# Designing a minibinder against FlgG

The target is the bacterial flagellar basal body rod protein FlgG.

Target sequence: MSPSLFQVLNISSQDMNSRIADLSNSSNSLANINTTGYKTTRLNFQELLDGATRSGVKSSSSQVMNTQGKLQNTGILSDVAINGEGFFTVTLPDGKPAYTRDGSFLLDENKKLLNGSGYPITFQGTIPPTATEVTIDQNGTIHALVEDAWVTAGTIQLTRFTNPGGLTNIGSNLWSESFNSGKPQTGAPGTINFGILVPGTLESSNVNMADEMTHMIVIQRSFQMASKAFQTTADMIDSAIRLRKV

Starting binder sequence: SMKEELIKLIKEYISVSQMAIDFNQILIDVFSKLDDSYKEDVKQFKADKKEHESNKKKYEKLLKKVEAL

This is the structural model for those sequences.
Amino acid sequence: MSPSLFQVLNISSQDMNSRIADLSNSSNSLANINTTGYKTTRLNFQELLDGATRSGVKSSSSQVMNTQGKLQNTGILSDVAINGEGFFTVTLPDGKPAYTRDGSFLLDENKKLLNGSGYPITFQGTIPPTATEVTIDQNGTIHALVEDAWVTAGTIQLTRFTNPGGLTNIGSNLWSESFNSGKPQTGAPGTINFGILVPGTLESSNVNMADEMTHMIVIQRSFQMASKAFQTTADMIDSAIRLRKV
Amino acid sequence: SMKEELIKLIKEYISVSQMAIDFNQILIDVFSKLDDSYKEDVKQFKADKKEHESNKKKYEKLLKKVEAL
């Protein structure tokens, strides 16, 4: 039996669990291909490619891939995208900030400005209780329509990080500060180090369907090849047991 | 002992078979939500899942044979 075939036959359950985690990450990315502002994650396993190691030790880290998604004009007044660096800030129920690229904002019954996941966006000012519509301009100024007149209701500042790849994915299309991301830095859209806002526009997910599906199929093929080798070995063991019975 | 090493190996095969069952189920769930261009791939993933289920049962029977030695 060749060394490479022998290594396939001795694949540990730890190595297989790492491959399942990698598949699950690709599946989650595909599930979010239509999620506004979604950013893919790369898993980093120390021994992902080593199926023969005795230790089977893995350490995992995730890195957010912050490549700009395609901008798509929706024509909706309350939609806005970031072109360039920065994140919108939302307030979680515990009062802590979280960050997103999803600019599909919605004005609720209580005149709170919510993101697509239902969390209040962080801005300076107050939406008038009589407002019927809102827009956000390229400078981050929030305008509200009150009795057929547009009034200034507040301003949005963007947040950036020295290392946005170090942000932690906390679900619901939100990211949080981590030790590796650096401290949040705020600034007005269009100023140095901050992108501009593009009104009436949303940022698409940066998931590449073809890449994710190819990755899944490669992993599946590897499992099928290993399974076939295991079946052959099991057949030989069963045959050896039968030959000893007289 | 030889018997103990064989039992360990067959238990690994059972574990890998279960992982392959779960693996194909993830593929079925993902690709079934896409358009009809992946219909044949989904059929293949379902067939592969059934094969792994059969293999798992085969290895479980083999384990009992080896344990009885």

All structures and binding outcomes here are computational predictions, with no experimental measurements behind them.

## Step 1: Leu62→Ile

Leu62, on the binder's second helix, packs against the target's Ala234, Ile237 and Asp238. Is isoleucine a predicted upgrade over the starting design?

Result: No, it's a sideways move, and leucine stays. Ile62 touches target Ile241 instead. Binder Lys58 gains a salt bridge while Asp48 and His52 lose hydrogen bonds, so the changes may cancel.

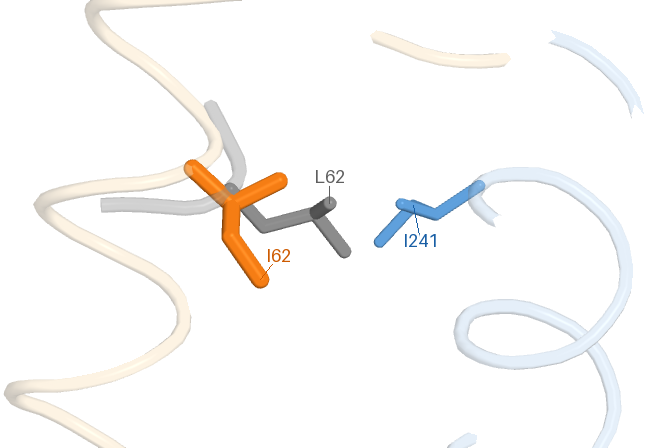
Leu62→Ile near target Ile241, with the old side chain gray, the new one orange and target residues blue. Only one of the repeated predictions is pictured each time, with dashes for its possible hydrogen bonds; only those that persist from model to model count as bonds in the text.

## Step 2: Val16→Asn

Val16, on the binder's first helix, rests against target Met16 and Phe230. Does asparagine make the binder stick better?

Result: No, predicted binding gets worse, and no reliable pose emerges. A polar amide probably suits these greasy neighbors poorly.

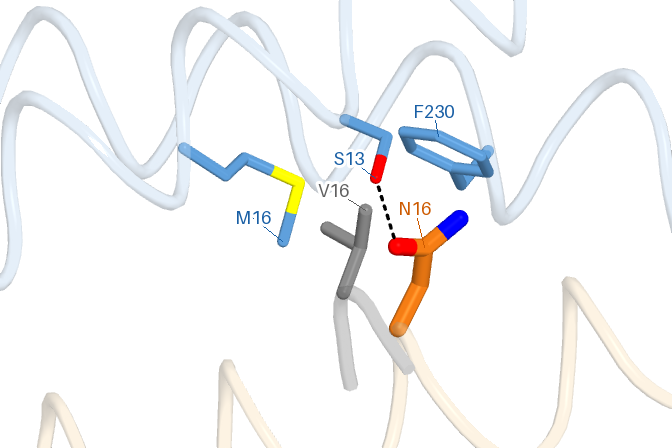
Val16→Asn with target Ser13, Met16 and Phe230.

## Step 3: Phe23→Tyr + Leu62→Phe

Phe23, on the binder's first helix, nestles among target Ile20, Leu23, Ile219, Gln220 and Phe223. Leu62 lies against Ala234, Ile237 and Asp238. What's the predicted outcome of this pair?

Result: A reduction, with the binder's placement uncertain. Burying tyrosine's hydroxyl could be costly, but either swap may be responsible.

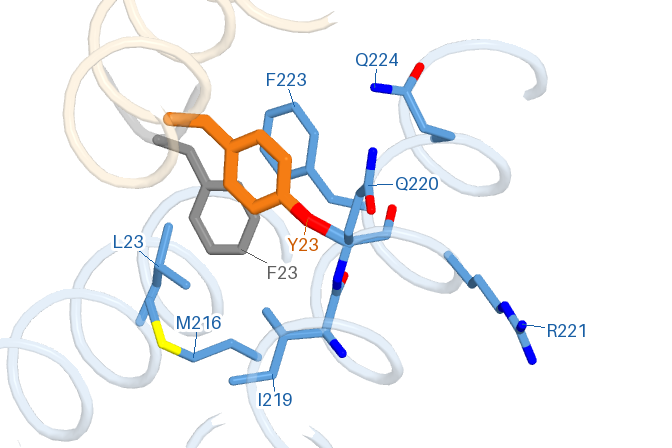
Phe23→Tyr with target Leu23, Ile219, Gln220 and Phe223.

## Step 4: Phe31→Leu + Lys58→Val + Tyr59→Trp

Binder Phe31, on the first helix, touches target Met213. On the second, Lys58 pairs with target Asp235, while Tyr59 contacts Ala234 and hydrogen-bonds to Gln231's backbone. Is this trio an upgrade?

Result: No, it's a predicted downgrade, with no dependable pose. Valine cannot form a salt bridge and tryptophan lacks tyrosine's hydroxyl, though the swaps' effects can't be separated.

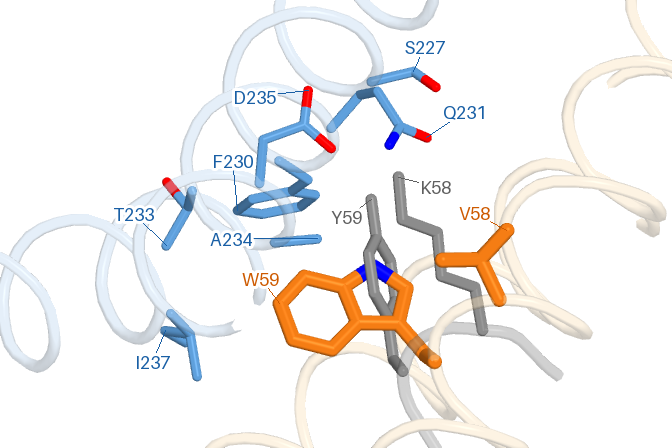
Tyr59→Trp and Lys58→Val with target Gln231, Ala234 and Asp235.

## Step 5: Val16→Ser + Tyr59→Leu

Binder Val16 covers target Met16 and Phe230, and Tyr59 meets Gln231 and Ala234. Do serine and leucine improve the hold?

Result: No, modelled binding weakens and the pose is unresolved. This fits a nonpolar preference at position 16, although losing Tyr59's hydrogen bond could also matter.

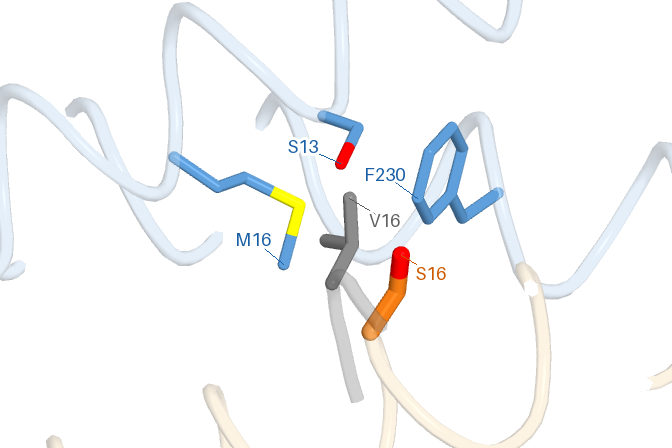
Val16→Ser with target Ser13, Met16 and Phe230.

## Step 6: Phe23→Trp

Binder Phe23 occupies the patch around target Ile20, Leu23 and Phe223. What's the predicted outcome of a larger ring?

Result: A reduction, without a trustworthy pose. Tryptophan may be awkward to accommodate as this particular design sits. The starting sequence remains the best design so far.

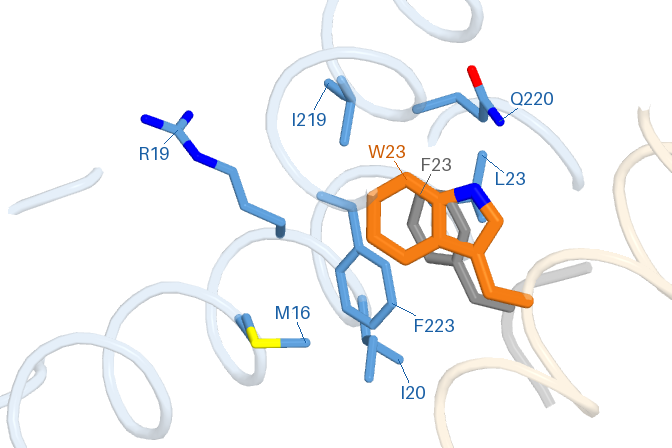
Phe23→Trp with target Ile20, Leu23, Ile219 and Phe223.

## Step 7: Leu62→Tyr

Binder Leu62 offers only a hydrocarbon surface to target Ala234, Ile237 and Asp238. Is tyrosine an upgrade?

Result: Yes, it's a predicted upgrade, and it carries forward. Tyr62 packs against target Ile237 and Ile241 and hydrogen-bonds to Asp238, while binder Tyr13 gains hydrogen bonds to target Thr233. A ring with a polar tip plausibly suits this mixed surface in this pose.

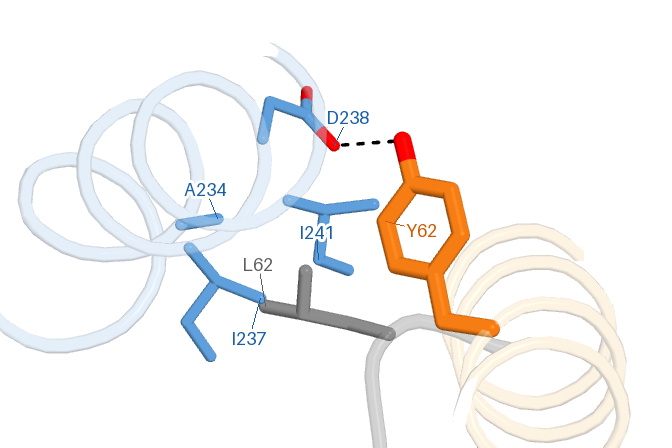
Leu62→Tyr with target Ala234, Ile237, Asp238 and Ile241.

## Step 8: Phe23→Leu + Leu27→Asn

Binder Phe23 now touches target Arg19 as well as its earlier partners. Leu27, a helical turn away, touches target Leu23 and Gln220. Does this pair make the binder stick better?

Result: Yes, predicted binding improves, and both swaps are kept. Each new residue touches less of the target, so local packing doesn't explain the gain. A new salt bridge from binder Glu5 to target Arg244 may contribute.

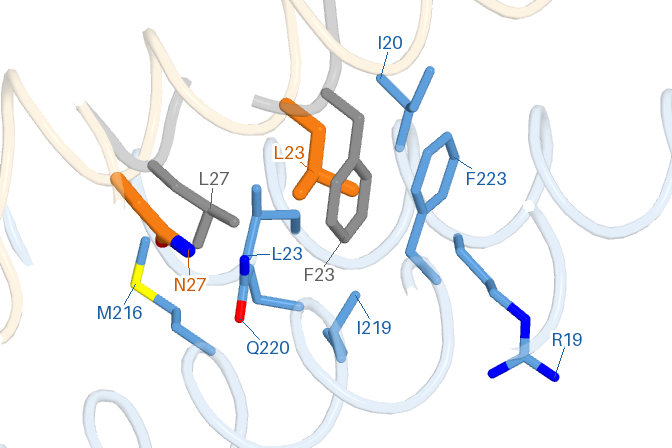
Phe23→Leu and Leu27→Asn with target Ile20, Leu23, Gln220 and Phe223.

## Step 9: Tyr13→Arg

Tyr13, on the binder's first helix, lies against target Phe230, Gln231 and Ala234. What's the predicted outcome of arginine here?

Result: An improvement, giving a new best design so far. Arg13 keeps the Ala234 contact, hydrogen-bonds to Gln231 and forms a salt bridge with Asp235. Its long, positively charged side chain appears well matched to these polar partners.

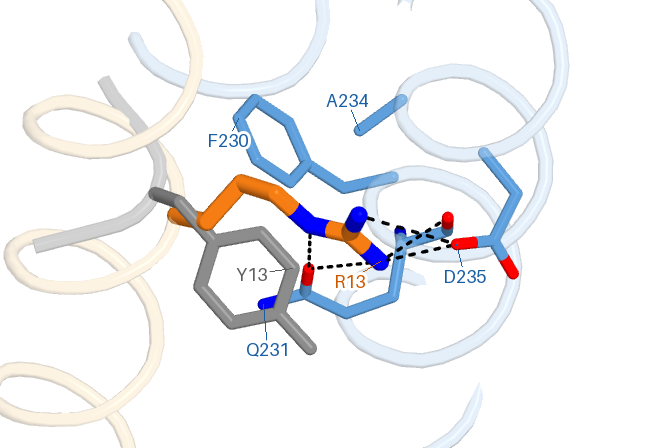
Tyr13→Arg with target Phe230, Gln231, Ala234 and Asp235.

## Step 10: Leu9→Ala + Val16→Asn

On the binder's first helix, Leu9 meets target Ala234, Ile237 and Asp238, and Val16 meets Met16, Ser227 and Phe230. Is this pair an upgrade over the best design so far?

Result: No, it's a large predicted downgrade, and the binder can't be placed reliably. Asn16 was already unfavorable alone, and trimming Leu9 may remove further nonpolar packing.

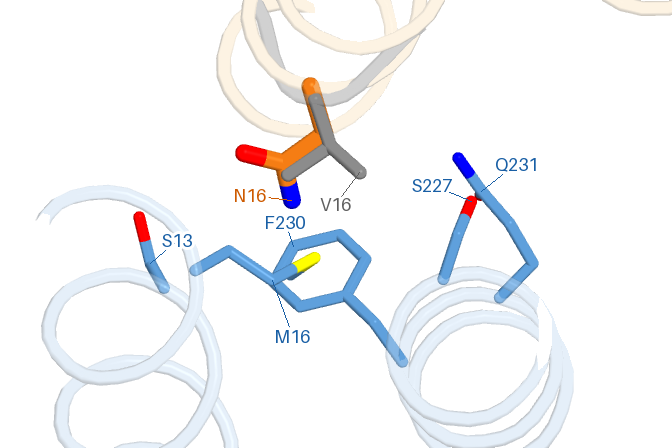
Val16→Asn, overlaid on the earlier pose, with target Met16, Ser227 and Phe230.

## Step 11: Phe31→Tyr + Tyr62→Leu

Binder Phe31 packs against target Met213, Met216 and Ile217, while Tyr62 hydrogen-bonds to Asp238 and Arg242. Do these swaps tighten binding?

Result: No, predicted binding worsens and the pose shifts. Tyr31 moves to target Leu30, Leu62 touches only Asp238, and binder Glu5 loses its salt bridge. Either swap could drive the loss.

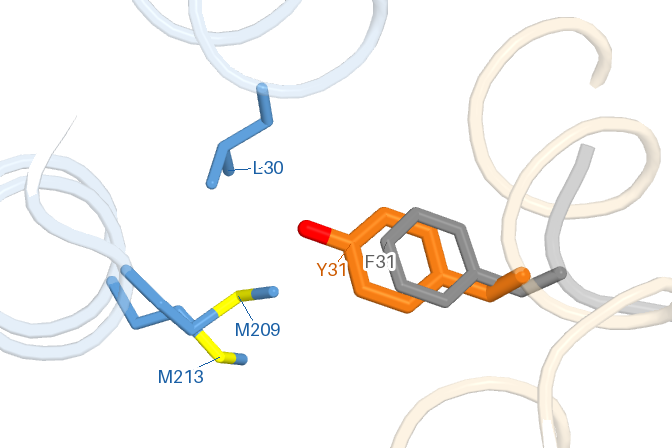
Phe31→Tyr, overlaid in the new pose, with target Leu30, Met209 and Met213.

## Step 12: Arg13→Met + Asn27→Ala + Asp41→Asn

Binder Arg13 bonds with target Gln231 and Asp235, and Asn27 with Met216's backbone. Asp41, on the second helix, pairs with target Arg221. What's the predicted outcome of replacing all three?

Result: A large reduction, with no credible pose. Removing salt bridges and hydrogen bonds together is a likely cause, though no single swap can be blamed.

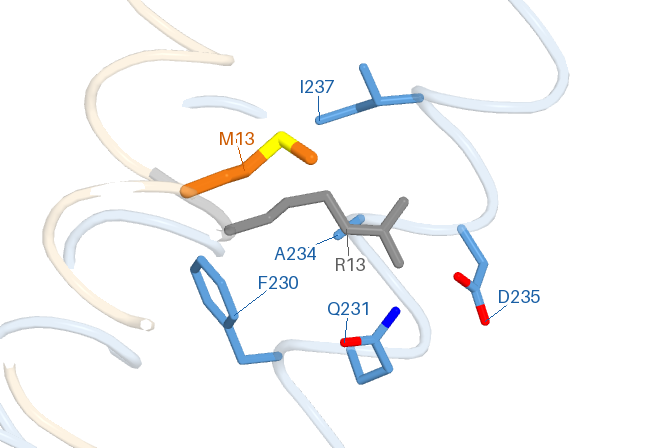
Arg13→Met with target Gln231, Ala234 and Asp235.

## Step 13: Lys8→Arg + Phe31→Glu

Lys8, on the binder's first helix, leans on target Phe6, and Phe31 covers Met213, Met216 and Ile217. Is this pair an upgrade?

Result: No, it's a predicted downgrade, in a different pose. Arg8 only grazes target Asn10, and Glu31 lands on Met209. A charge may be unwelcome on the methionine-rich patch, but Arg8 could share the blame.

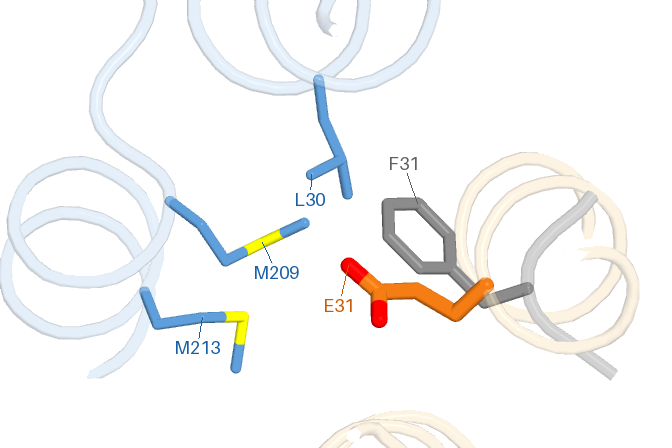
Phe31→Glu, overlaid in the new pose, with target Leu30, Met209 and Met213.

## Step 14: Met2→Leu + Leu23→Phe + Leu34→Met

Met2, near the binder's N-terminus, touches target Ile241. Binder Leu23 contacts target Ile20, Leu23, Gln220 and Phe223, and Leu34, in the loop, touches Met213. Does this trio make the binder stick better?

Result: Yes, predicted binding improves, and all three carry forward. Leu2 rests on target Arg244, Met34 stays on Met213, and the restored Phe23 adds Arg19 and Ile219. Binder Asn27 also hydrogen-bonds to target Gln220. Fuller packing may help, though the credit can't be divided.

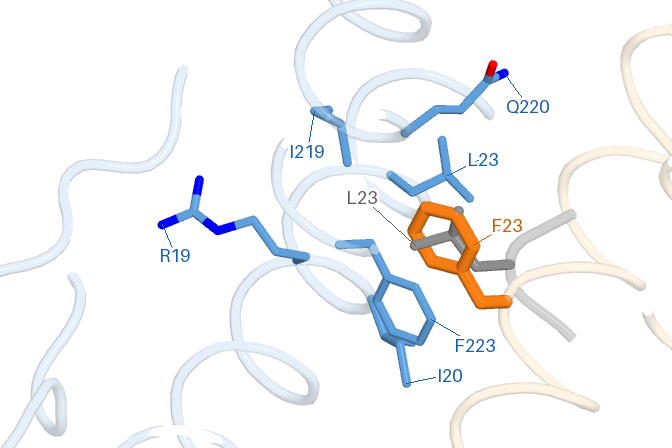
Leu23→Phe with target Arg19, Ile20, Leu23, Ile219, Gln220 and Phe223.

## Step 15: Phe23→Trp + Tyr62→Asn

Binder Phe23 fills the patch around target Ile20 and Phe223, while Tyr62 now only brushes Arg242. What's the predicted outcome of this pair?

Result: No meaningful shift, so neither swap is kept. Trp23 retains phenylalanine's partners and hydrogen-bonds to target Gln220, while Asn62 makes no lasting contact. Compared with step 6, this suggests that tolerance for tryptophan depends on the surrounding design.

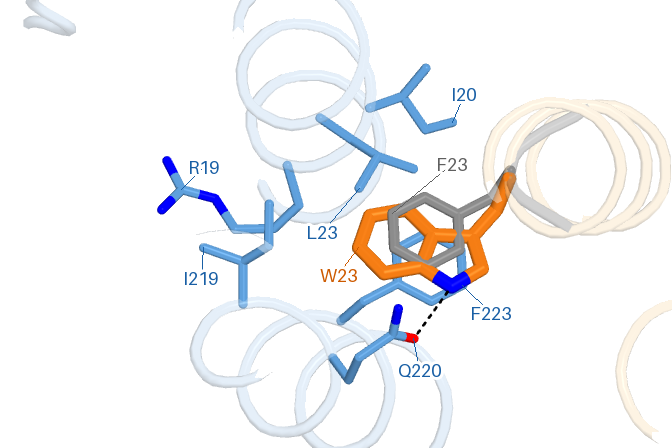
Phe23→Trp with target Ile20, Leu23, Gln220 and Phe223.

## Step 16: Leu6→Ala + Ala20→Gly

On the binder's first helix, Leu6 touches target Ile241 and Ala20 touches Phe223. Is shrinking both an upgrade?

Result: No, it's a sideways move in the predictions, and the best design so far stands. Both contacts fade, while binder Glu5 and Met19 gain packing on target Phe6 and Met16, respectively, perhaps compensating.

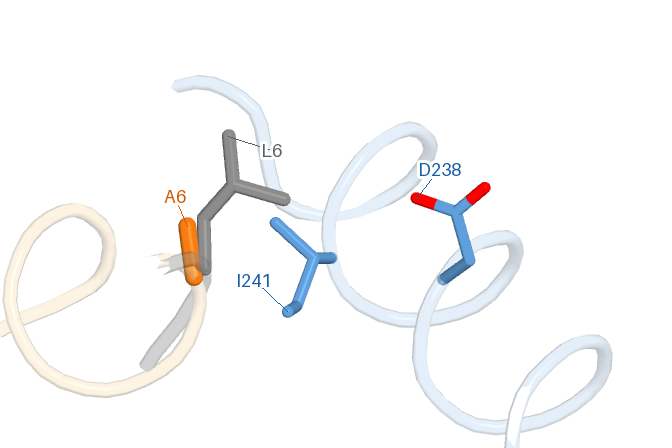
Leu6→Ala with target Asp238 and Ile241.

## Step 17: Val16→Glu + Met19→Ile + Phe23→Tyr

Along the binder's first helix, Val16 meets target Met16 and Phe230, Met19 meets Asn17 and Ile20, and Phe23 sits among Ile20, Leu23 and Phe223. Do these swaps strengthen binding?

Result: No, predicted binding becomes far worse, and no pose is dependable. A charge and a hydroxyl on this largely nonpolar face are plausible causes, though Ile19 may contribute too.

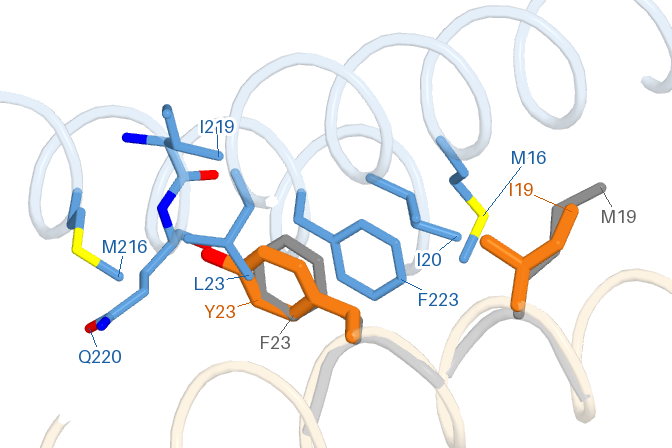
Phe23→Tyr and Met19→Ile, overlaid on the earlier pose, with target Ile20, Leu23 and Phe223.

## The overall best design

The design from step 14 is the best overall, with a confidently modelled interface and far better predicted binding than the start. It carries Met2→Leu + Tyr13→Arg + Leu27→Asn + Leu34→Met + Leu62→Tyr.

Final binder sequence: SLKEELIKLIKERISVSQMAIDFNQINIDVFSKMDDSYKEDVKQFKADKKEHESNKKKYEKYLKKVEAL

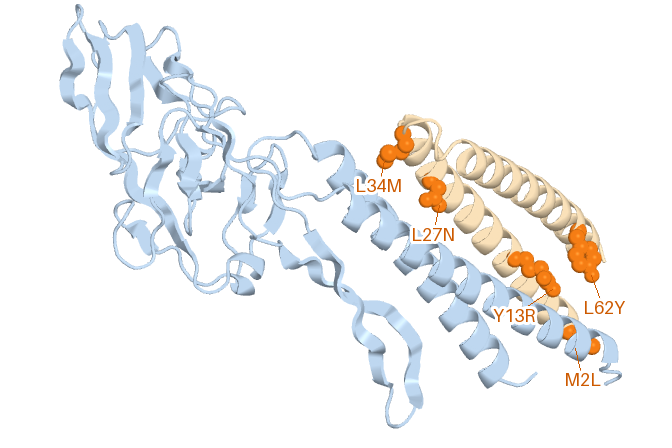
The final complex, with the target pale blue, the binder pale orange and side chains that differ from the start as orange spheres.

## What FlgG wants from a binder

The predictions favor a mostly nonpolar stripe along the binder's first helix: Leu9 against target Ala234 and Ile237, Val16 against Met16 and Phe230, and Phe23 among Ile20, Leu23, Ile219 and Phe223. Position 23 can also take leucine or tryptophan in some designs. Binder Phe31, Met34 and Tyr38 extend the packing to target Met213.

Beside that stripe, they favor matched polar partners. Arg13 facing target Asp235 has the clearest support, while Glu5 with target Arg244 and Asn27 with Gln220 are suggestive. Tyr62 helps when introduced but has little contact in the final pose.

The predictions argue most clearly against polar or charged residues at binder position 16. Tyrosine at 23, replacing Phe31 or Tyr59, and stripping away salt bridges also look risky, although those swaps are only tried in combination.